# Shaping a minibinder against a DUF3574 protein

A phenylalanine, its aromatic ring carried on a loop, is the most distinctive residue of our site. The target is a DUF3574 domain-containing protein from Enterobacterales, possibly just one domain of it.

Target sequence: MSRVSSLPLILSLLLVGCQSPSPSSPSYPPSTRPVPVCAGGEVMMQTTLWFGLSKPQGGNVSALDWMNFVDKEVTPRFRSGLSVYDAQGQWLGENGQLAREKSKALVLIYQFDSDSNSRVEALRARYKKQFGQESVMRVDTPACISF

Starting binder, 76 residues: QKKKNKEQLLGFAEIPYKDKDGKDDGIAAIGLKAYKDEKTVKPEVNIPKDASEEVKKEIEKLKKEKEEKYKDYFKQ

In silico complex, binder last:
């Protein structure tokens, strides 16, 4: 039974958890998050992608460039439809400077399946490459969808 | 007509990851789906082809854990 109950200082060091996620450390709940229970309609994914319209080398993504991106990249991957909203983002940069950027919010409604995530990620990757963007923000929400 | 769908999403998770330079390299997703005609629940996982072997192994481990946890979903 012999207890040496005098090592609280070592255990207190274990309370400092790692807060920064690493590229190889997945961060998701152990039991997957539940989705809504739908009285009508069905559960589908609602994904919003936020595309910045400022180019790093100067200038903007033109209305024609945007229309071509949607027509050639988005619609073929999401044939059931899409919605686009004009938006304006604002944030503080790493140096604390205020940044503003006009953007497009693209809303996609789709069935989650073995291919759907690849199609979403392809849109993010192709936009970044085509317009030199560093990131495309993605928000996923499971939702009850009725048509 | 919705009952003609043989599958239903029960839950999901996103797994963001970064490349070796610390830059955003994509998002893997895990969807937990029930397949009513087969009476099974399966995780569906998309693994980006550029994911490291360590990330791929972690995702496969989690996939197998979920498959085992929910193998009897329709028996209850």
């Amino acid at each position: 039974m012999s207890r040496v109950s005098s090592l609280p200082l070592i255990l207190s060091l274990l309370l400092v958890g790692c807060q920064s996620p690493s590229p190889s450390s997945p961060s998701y709940p152990p039991s997957t998050r539940p989705v809504p229970v739908c009285a009508g309609g069905e559960v589908m994914m609602q994904t919003t992608l936020w595309f910045g319209l400022s180019k790093p080398q100067g200038g903007n993504v033109s209305a024609l460039d945007w229309m071509n991106f949607v027509d050639k990249e988005v619609t073929p991957r999401f044939r059931s439809g899409l919605s686009v909203y004009d938006a304006q983002g604002q944030w503080l940069g790493e140096n604390g400077q205020l940044a503003r950027e006009k953007s497009k919010a693209l809303v996609l409604i789709y069935q989650f399946d073995s291919d759907s995530n690849s199609r979403v990620e392809a849109l993010r990757a192709r936009y970044k490459k085509q317009f030199g963007q560093e990131s495309v923000m993605r928000v996923d929400t499971p939702a009850c969808i009725s048509f | 007509q919705k009952k003609k769908n043989k599958e239903q999403l029960l839950g999901f998770a996103e797994i963001p990851y970064k490349d070796k330079d610390g830059k955003d390299d994509g998002i893997a997703a895990i969807g937990l789906k029930a397949y009513k005609d087969e009476k099974t629940v399966k995780p569906e996982v998309n693994i980006p082809k550029d994911a490291s072997e360590e990330v791929k192994k972690e995702i496969e481990k989690l996939k197998k854990e979920k498959e085992e946890k929910y193998k009897d979903y329709f028996k209850q």

All structures and outcomes here come from computer prediction, with no laboratory measurement behind them. Each round mutates the binder and compares it with the parent sequence, meaning the best design so far. Residues belong to the binder unless marked as the target's.

## The binder's strands and helix

What does p.Ala29Thr/p.Asn46Leu/p.Val55Tyr do to the starting design? The variant is predicted to bind worse and is dropped. The mutations sit in strand 2, strand 3 and the helix, respectively. Neither design has a reliable placement on the target, so contacts cannot explain the difference.

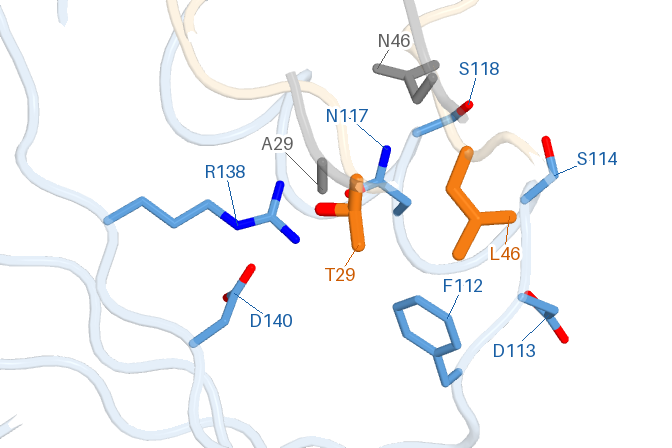
The p.Asn46Leu/p.Ala29Thr sites near target Phe112, Asn117 and Ser118, with old side chains gray, new ones orange and target residues blue. Each close-up shows one of several predicted models, with close polar atoms joined by dashes; the text goes by what most predictions agree on, which may be fewer bonds.

How does p.Gly11Asp/p.Leu62Ile fare? It is predicted to bind better and becomes the parent sequence. A credible complex now appears, with Asp11 in strand 1 brushing target Thr32, Arg33 and Val35, and Ile62 in the helix resting on target Pro30. Replacing a flexible glycine may steady the strand, though either mutation could be responsible.

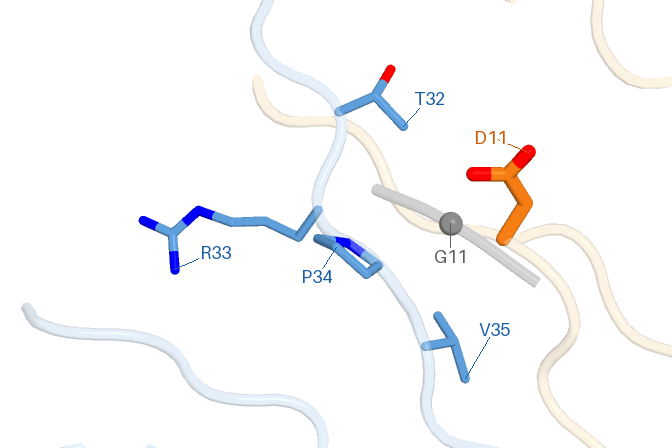
The p.Gly11Asp site beside target Thr32, Arg33, Pro34 and Val35.

And p.Ile27Thr/p.Ala29Ser, both in strand 2? Predicted binding is worse, so the parent sequence stays. Thr27 keeps the backbone hydrogen bonds to target Asn117 and Glu121, adds bonds to target Glu121 and Arg124, and leans on target Arg138. Asp24 also gains a salt bridge to target Arg124. However, Ser29 only grazes target Phe112 and Asn117, where alanine packed, and Lys66 loses its hydrogen bond to target Thr32. The new polar contacts, which must compete with water, apparently do not repay these losses.

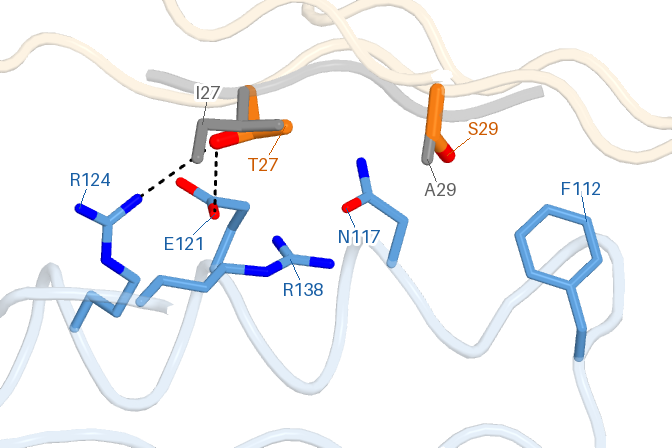
The p.Ile27Thr/p.Ala29Ser sites with target Phe112, Asn117, Glu121, Arg124 and Arg138.

What follows from p.Asp24Gly/p.Gly31Arg/p.Glu58Asp? The variant is predicted to bind far worse and is discarded. No dependable complex remains. In the parent sequence, loop residue Asp24 has no lasting target contact, Glu58 in the helix lies against target Pro30, and Gly31 in strand 2 just reaches target Phe112. Arginine may be too large for that gap, but the mutations are not tested separately.

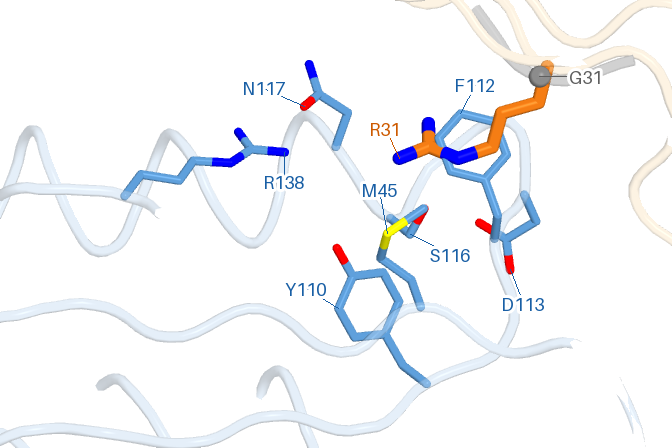
The p.Gly31Arg variant laid onto the earlier design's pose, near target Phe112, Asp113 and Asn117.

## Around target Ser114 to Ser118 and Thr32

Where does p.Asn46Asp/p.Lys66Leu lead? It is predicted to bind better, and both mutations are carried forward. Asn46 in strand 3 only skimmed target Ser114 and Ser118. Asp46 nestles against this stretch, hydrogen bonding to the target backbone from Asp115 through Ser118 and to the Ser118 side chain. A target helix begins here, and a carboxylate is well suited to capping the free backbone NH groups at a helix's start.

In the binder's helix, Leu66 trades lysine's hydrogen bond to target Thr32 for packing. Asp11 also gains a bond to the backbone of target Arg33, while Glu14 loses its backbone pairing with target Ser31. The cap is an attractive explanation, though its share is not isolated.

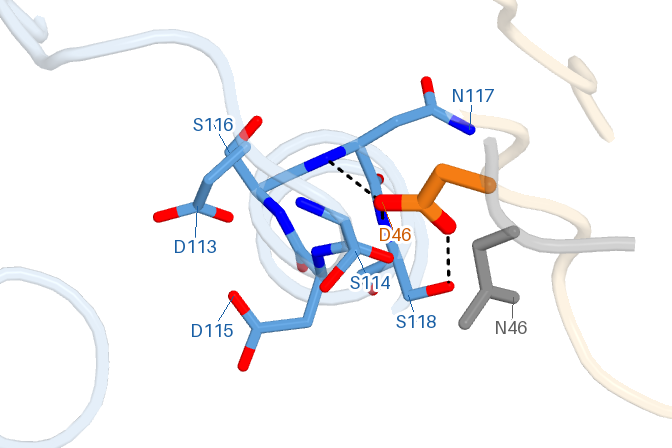
The p.Asn46Asp site with the target stretch from Asp113 to Ser118.

What about p.Ile30Arg/p.Leu66Phe? Predicted binding is far worse, and neither mutation is kept. The model no longer settles on a complex. Ile30 in strand 2 had only slight contact with target Phe112, and Leu66 packed on target Thr32. A charge at the first position or a rigid ring at the second might disturb the binder's own packing as well as the interface.

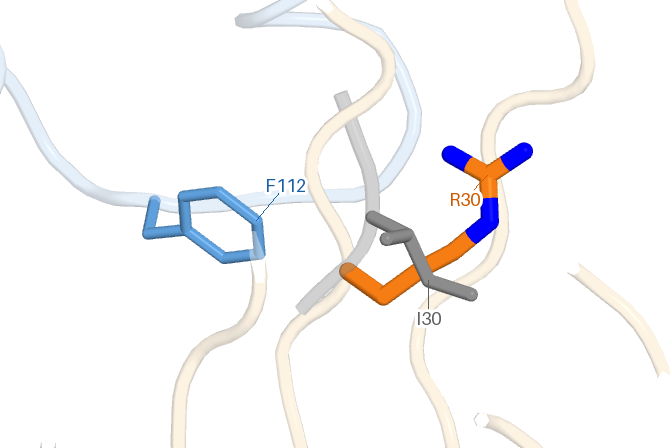
The p.Ile30Arg site beside target Phe112.

## Strand 1 and the target's Arg33 stretch

How does strand 1 respond to p.Phe12Tyr/p.Glu14Met? This pair is predicted to bind better and enters the parent sequence. Tyr12 retains phenylalanine's backbone pairing with target Arg33 and its packing on target Arg33, Val35 and Pro142, though it loses touch with target Met45. Glu14 formed salt bridges with target Arg33 and Arg138, but also sat close to the negative charge of target Asp140. Neutral Met14 gives up the bridges and still packs on target Asp140. Relief from that repulsion may outweigh the lost attractions, although the tyrosine could also contribute.

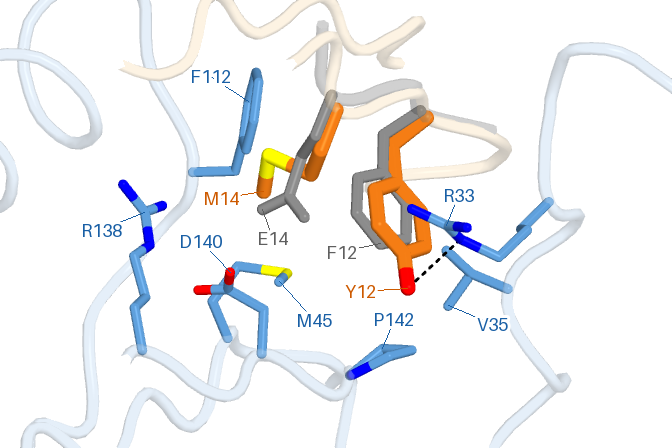
The p.Phe12Tyr/p.Glu14Met sites among target Arg33, Val35, Arg138, Asp140 and Pro142.

And p.Tyr12Gln/p.Met14Ser at the same positions? The variant is predicted to bind far worse and is set aside. Gln12 preserves the backbone pairing but none of the ring's packing, and Ser14 has no stable target contact. A new salt bridge from Asp24 to target Lys128 does not rescue it. Serine is neutral too, so removing the charge seems insufficient when side-chain packing disappears.

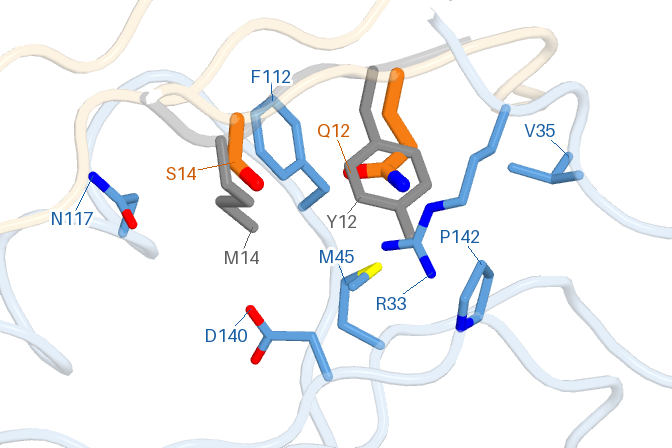
The p.Tyr12Gln/p.Met14Ser sites facing target Arg33, Val35, Asp140 and Pro142.

## Strand 2 and target Phe112

What comes of p.Ala29His/p.Ile47Thr? The prediction is for far worse binding, leaving the parent sequence in place. Like alanine, His29 packs on target Phe112 and Asn117, and it adds a hydrogen bond to target Arg138. Ile27, however, loses its packing on target Glu121, perhaps because the larger side chain nudges the strand. Loop position 47 has no regular target contact either way, so the contacts explain little of so large a drop.

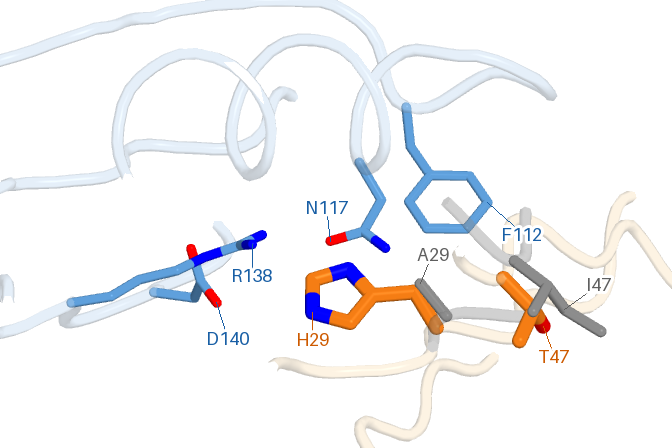
The p.Ala29His/p.Ile47Thr variant, shown with target Phe112, Asn117, Arg138 and Asp140.

How does p.Ala29Asn/p.Gly31Trp compare? It is predicted to bind far worse and goes no further. Asn29 stays against target Asn117 but leaves target Phe112, while Trp31 lies on target Phe112 and Asp113, where glycine made only glancing contact. Added bulk may hold the strand away from a surface that small residues let it approach.

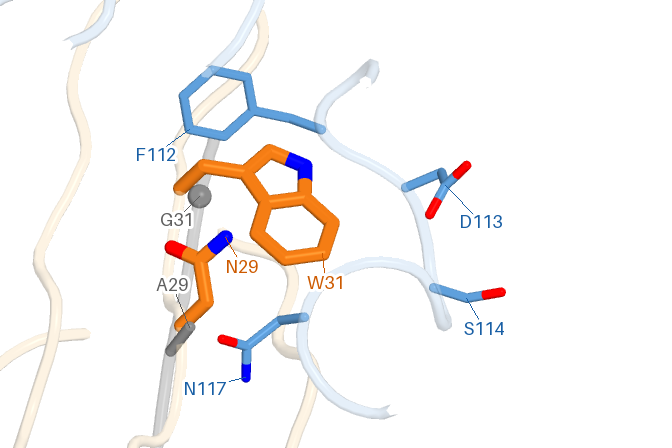
The p.Ala29Asn/p.Gly31Trp sites next to target Phe112, Asp113 and Asn117.

## Along the paired backbones

What happens with p.Ala13Val/p.Lys49Ser? Binding is predicted to be far worse, and the pair is rejected. Ala13 in strand 1 packed on target Thr32, whereas Val13 merely brushes target Pro30 and Ser31, and the binder shifts position. Neither residue at loop position 49 holds a target contact. Valine's branched side chain plausibly fails to fit where a methyl group did.

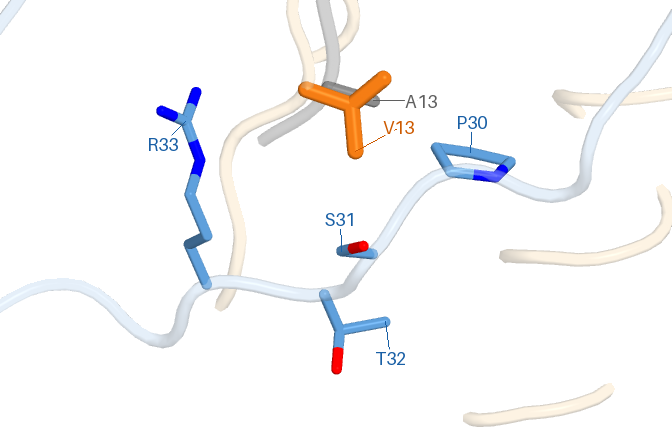
The p.Ala13Val site along target Pro30, Ser31, Thr32 and Arg33.

Now p.Leu10Phe/p.Pro48Asp: what should we expect? The variant is predicted to bind far worse, so the parent sequence stands. Phe10 in strand 1 packs on target Val35, Val43, Met45, Phe112 and Pro142, but leucine's backbone pairing with target Val35 is gone. Asp48, in a loop, loses proline's light contact with target Asn117 and Glu121. Hydrogen bonds from Asp11 to target Thr32 and from the Asp46 backbone to target Asn117 also vanish. The ring may win its contacts at the expense of backbone alignment.

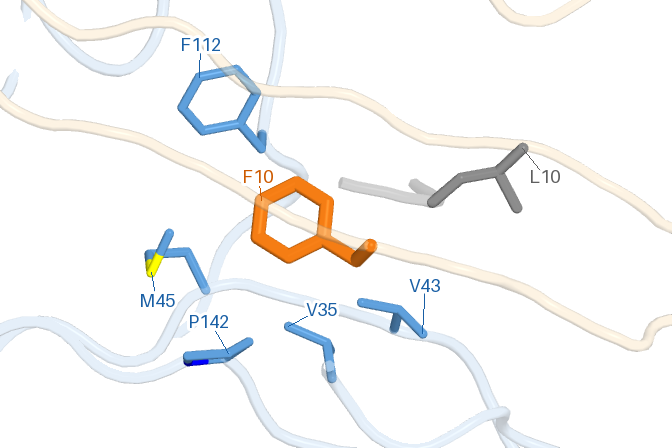
The p.Leu10Phe site among target Val35, Val43, Met45, Phe112 and Pro142.

## Strand 3 and its neighbours

What is the effect of p.Ile30Val/p.Glu44Val/p.Glu58Ile? Predicted binding is better, and all three join the parent sequence. Glu44 in strand 3 packed on target Phe112, and Val44 extends that contact to target Asp113 and Ser114. Tyr12 and Met14 now reach target Phe112 as well. Valine favors strands and removes a negative charge near target Asp113, which may let the sheet settle closer. Val30 grazes target Phe112 as isoleucine did, and position 58 has no persistent target contact before or after, so these two might act through the fold.

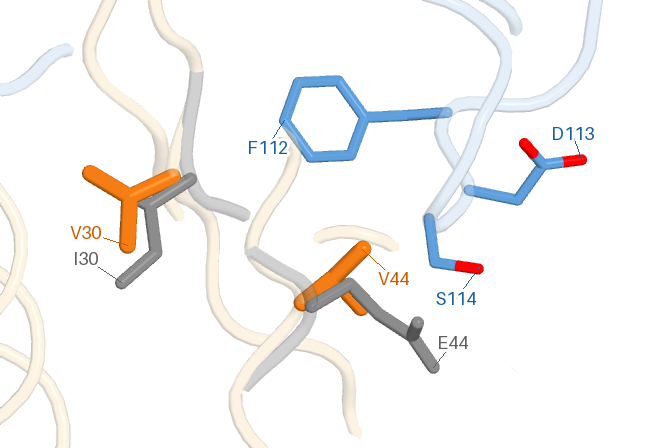
The p.Glu44Val/p.Ile30Val sites beside target Phe112, Asp113 and Ser114.

Back in strand 1, what does p.Leu10Lys/p.Asp11Val bring? It is predicted to bind far worse and is abandoned. The binder has no trustworthy placement. In the parent sequence, Leu10 pairs backbones with target Val35, while Asp11 hydrogen bonds to target Thr32 and the backbone of target Arg33, and packs on target Pro34. Valine's side chain cannot make hydrogen bonds, and lysine brings a charge near hydrophobic target residues, so either could be costly.

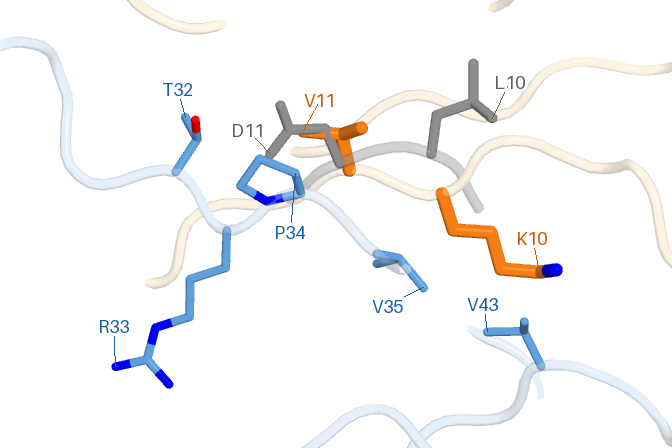
The p.Leu10Lys/p.Asp11Val variant laid onto the earlier design's pose, along target Thr32 to Val35.

How does p.Leu9Val/p.Val44Phe turn out? The pair is predicted to bind worse and is not retained. Shortening residue 9 in strand 1 keeps its contact with target Phe112 but loses target Val35. Phe44 keeps target Phe112 and Ser114 but loses target Asp113. Met14 leaves target Asp140, Ile27 leaves target Arg138, and Lys33 in strand 2 loses its hydrogen bond to the backbone of target Phe112. Although Pro48 gains target Ser118, the overall fit appears looser.

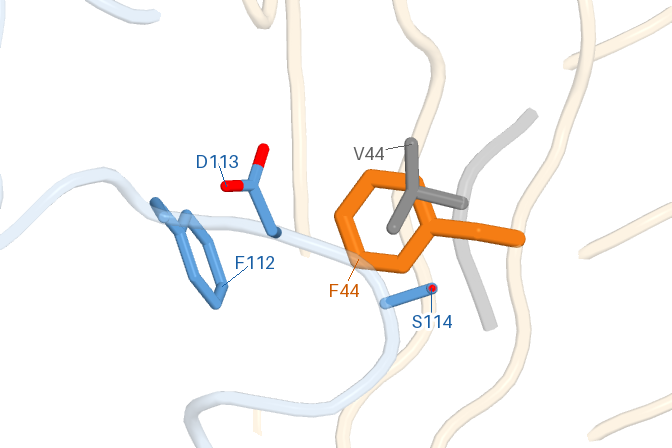
The p.Val44Phe site against target Phe112, Asp113 and Ser114.

What of p.Gly31Glu/p.Val45Ala? Far worse binding is predicted, and the parent sequence is unchanged. Glu31 packs on target Phe112 and Asp113 and hydrogen bonds to the backbone of target Ser114. Meanwhile Val44 loses target Phe112 and Asp113, suggesting that glutamate crowds it out. Ala45 in strand 3 also gives up valine's faint contact with target Ser114. Positive, aromatic and negative replacements for Gly31 have all accompanied large predicted losses, which points to limited space, though none is tested alone.

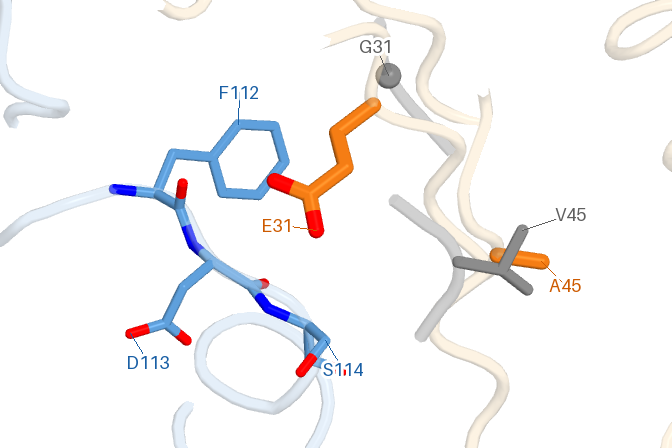
The p.Gly31Glu/p.Val45Ala sites near target Phe112, Asp113 and Ser114.

## Across the sheet

Where does p.Val30Ile/p.Lys33Val/p.Asp46His leave us? The variant is predicted to bind worse and is passed over. His46 hydrogen bonds to target Asn117 and packs on target Asn117 and Ser118, but loses aspartate's bonds to the target backbone. Val33 cannot make lysine's bond to the backbone of target Phe112. Ile30 skims that residue as valine did, while Tyr12 and Met14 lose contact with it. The result fits a role for the helix cap, without separating it from the other losses.

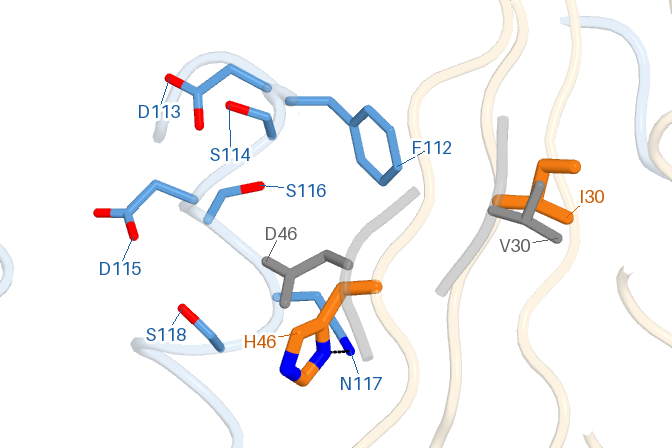
The p.Asp46His/p.Val30Ile sites with the target stretch from Phe112 to Ser118.

And what does p.Tyr12Leu/p.Ala29Pro/p.Tyr70Met do? It is predicted to bind far worse and is not adopted. No convincing complex forms. The mutations remove the Tyr12 ring from target Arg33, Val35, Met45, Phe112 and Pro142, replace Ala29 against target Phe112 and Asn117, and alter a helix residue that brushed target Pro34. Proline also lacks the backbone NH used in strand pairing, so the sheet itself may suffer.

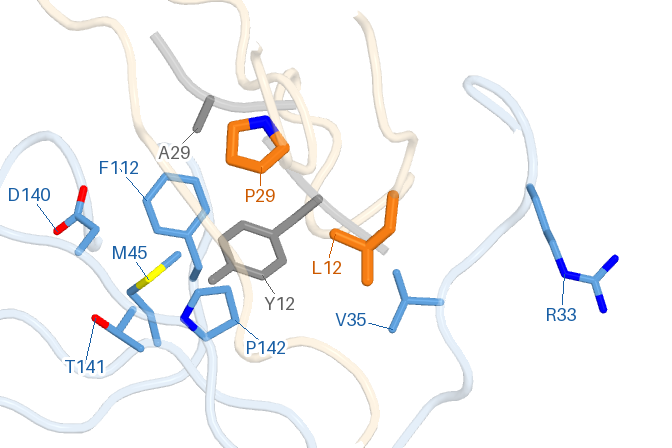
The p.Tyr12Leu/p.Ala29Pro sites near target Arg33, Val35, Met45, Phe112 and Pro142.

## What the target asks of a binder

The best design comes from the p.Ile30Val/p.Glu44Val/p.Glu58Ile round and also carries p.Gly11Asp/p.Phe12Tyr/p.Glu14Met/p.Asn46Asp/p.Leu62Ile/p.Lys66Leu. It is predicted to bind far better than the start, with a confidently modelled interface.

Its sequence: QKKKNKEQLLDYAMIPYKDKDGKDDGIAAVGLKAYKDEKTVKPVVDIPKDASEEVKKIIEKIKKELEEKYKDYFKQ

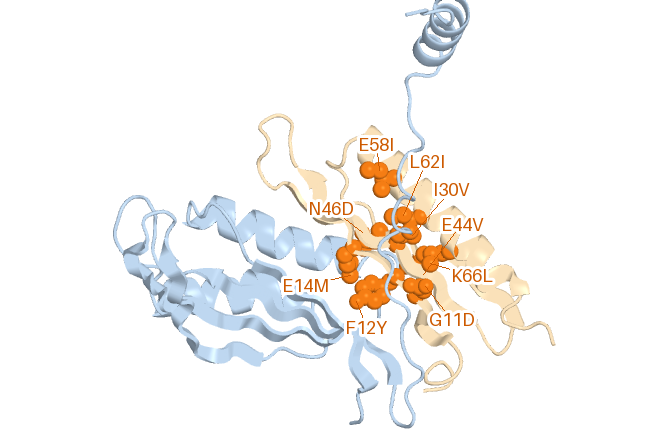
The whole final complex, with the target pale blue, the binder pale orange and side chains that differ from the start as orange spheres.

The predictions favor a strand that pairs with the target backbone, through Leu10 to target Val35 and an aromatic residue 12 to target Arg33. Between them, Asp11 supplies hydrogen bonds. Alongside, small Ala13 and the helix's Leu66 rest on target Thr32.

Around target Phe112, they favor nonpolar packing from Leu9, Tyr12, Met14, Ala29 and Val44, with Lys33 bonding to the target backbone and Gly31 leaving room. At the start of the target helix they favor Asp46 as a cap, with Ile27 and Pro48 packing further along on target Glu121.

Since mutations always come in groups, each preference is an inference. The predictions argue against enlarging positions 13, 29 or 31, removing the ring at 12, placing a negative charge beside target Asp140, and gaining side-chain contacts at the cost of backbone hydrogen bonds.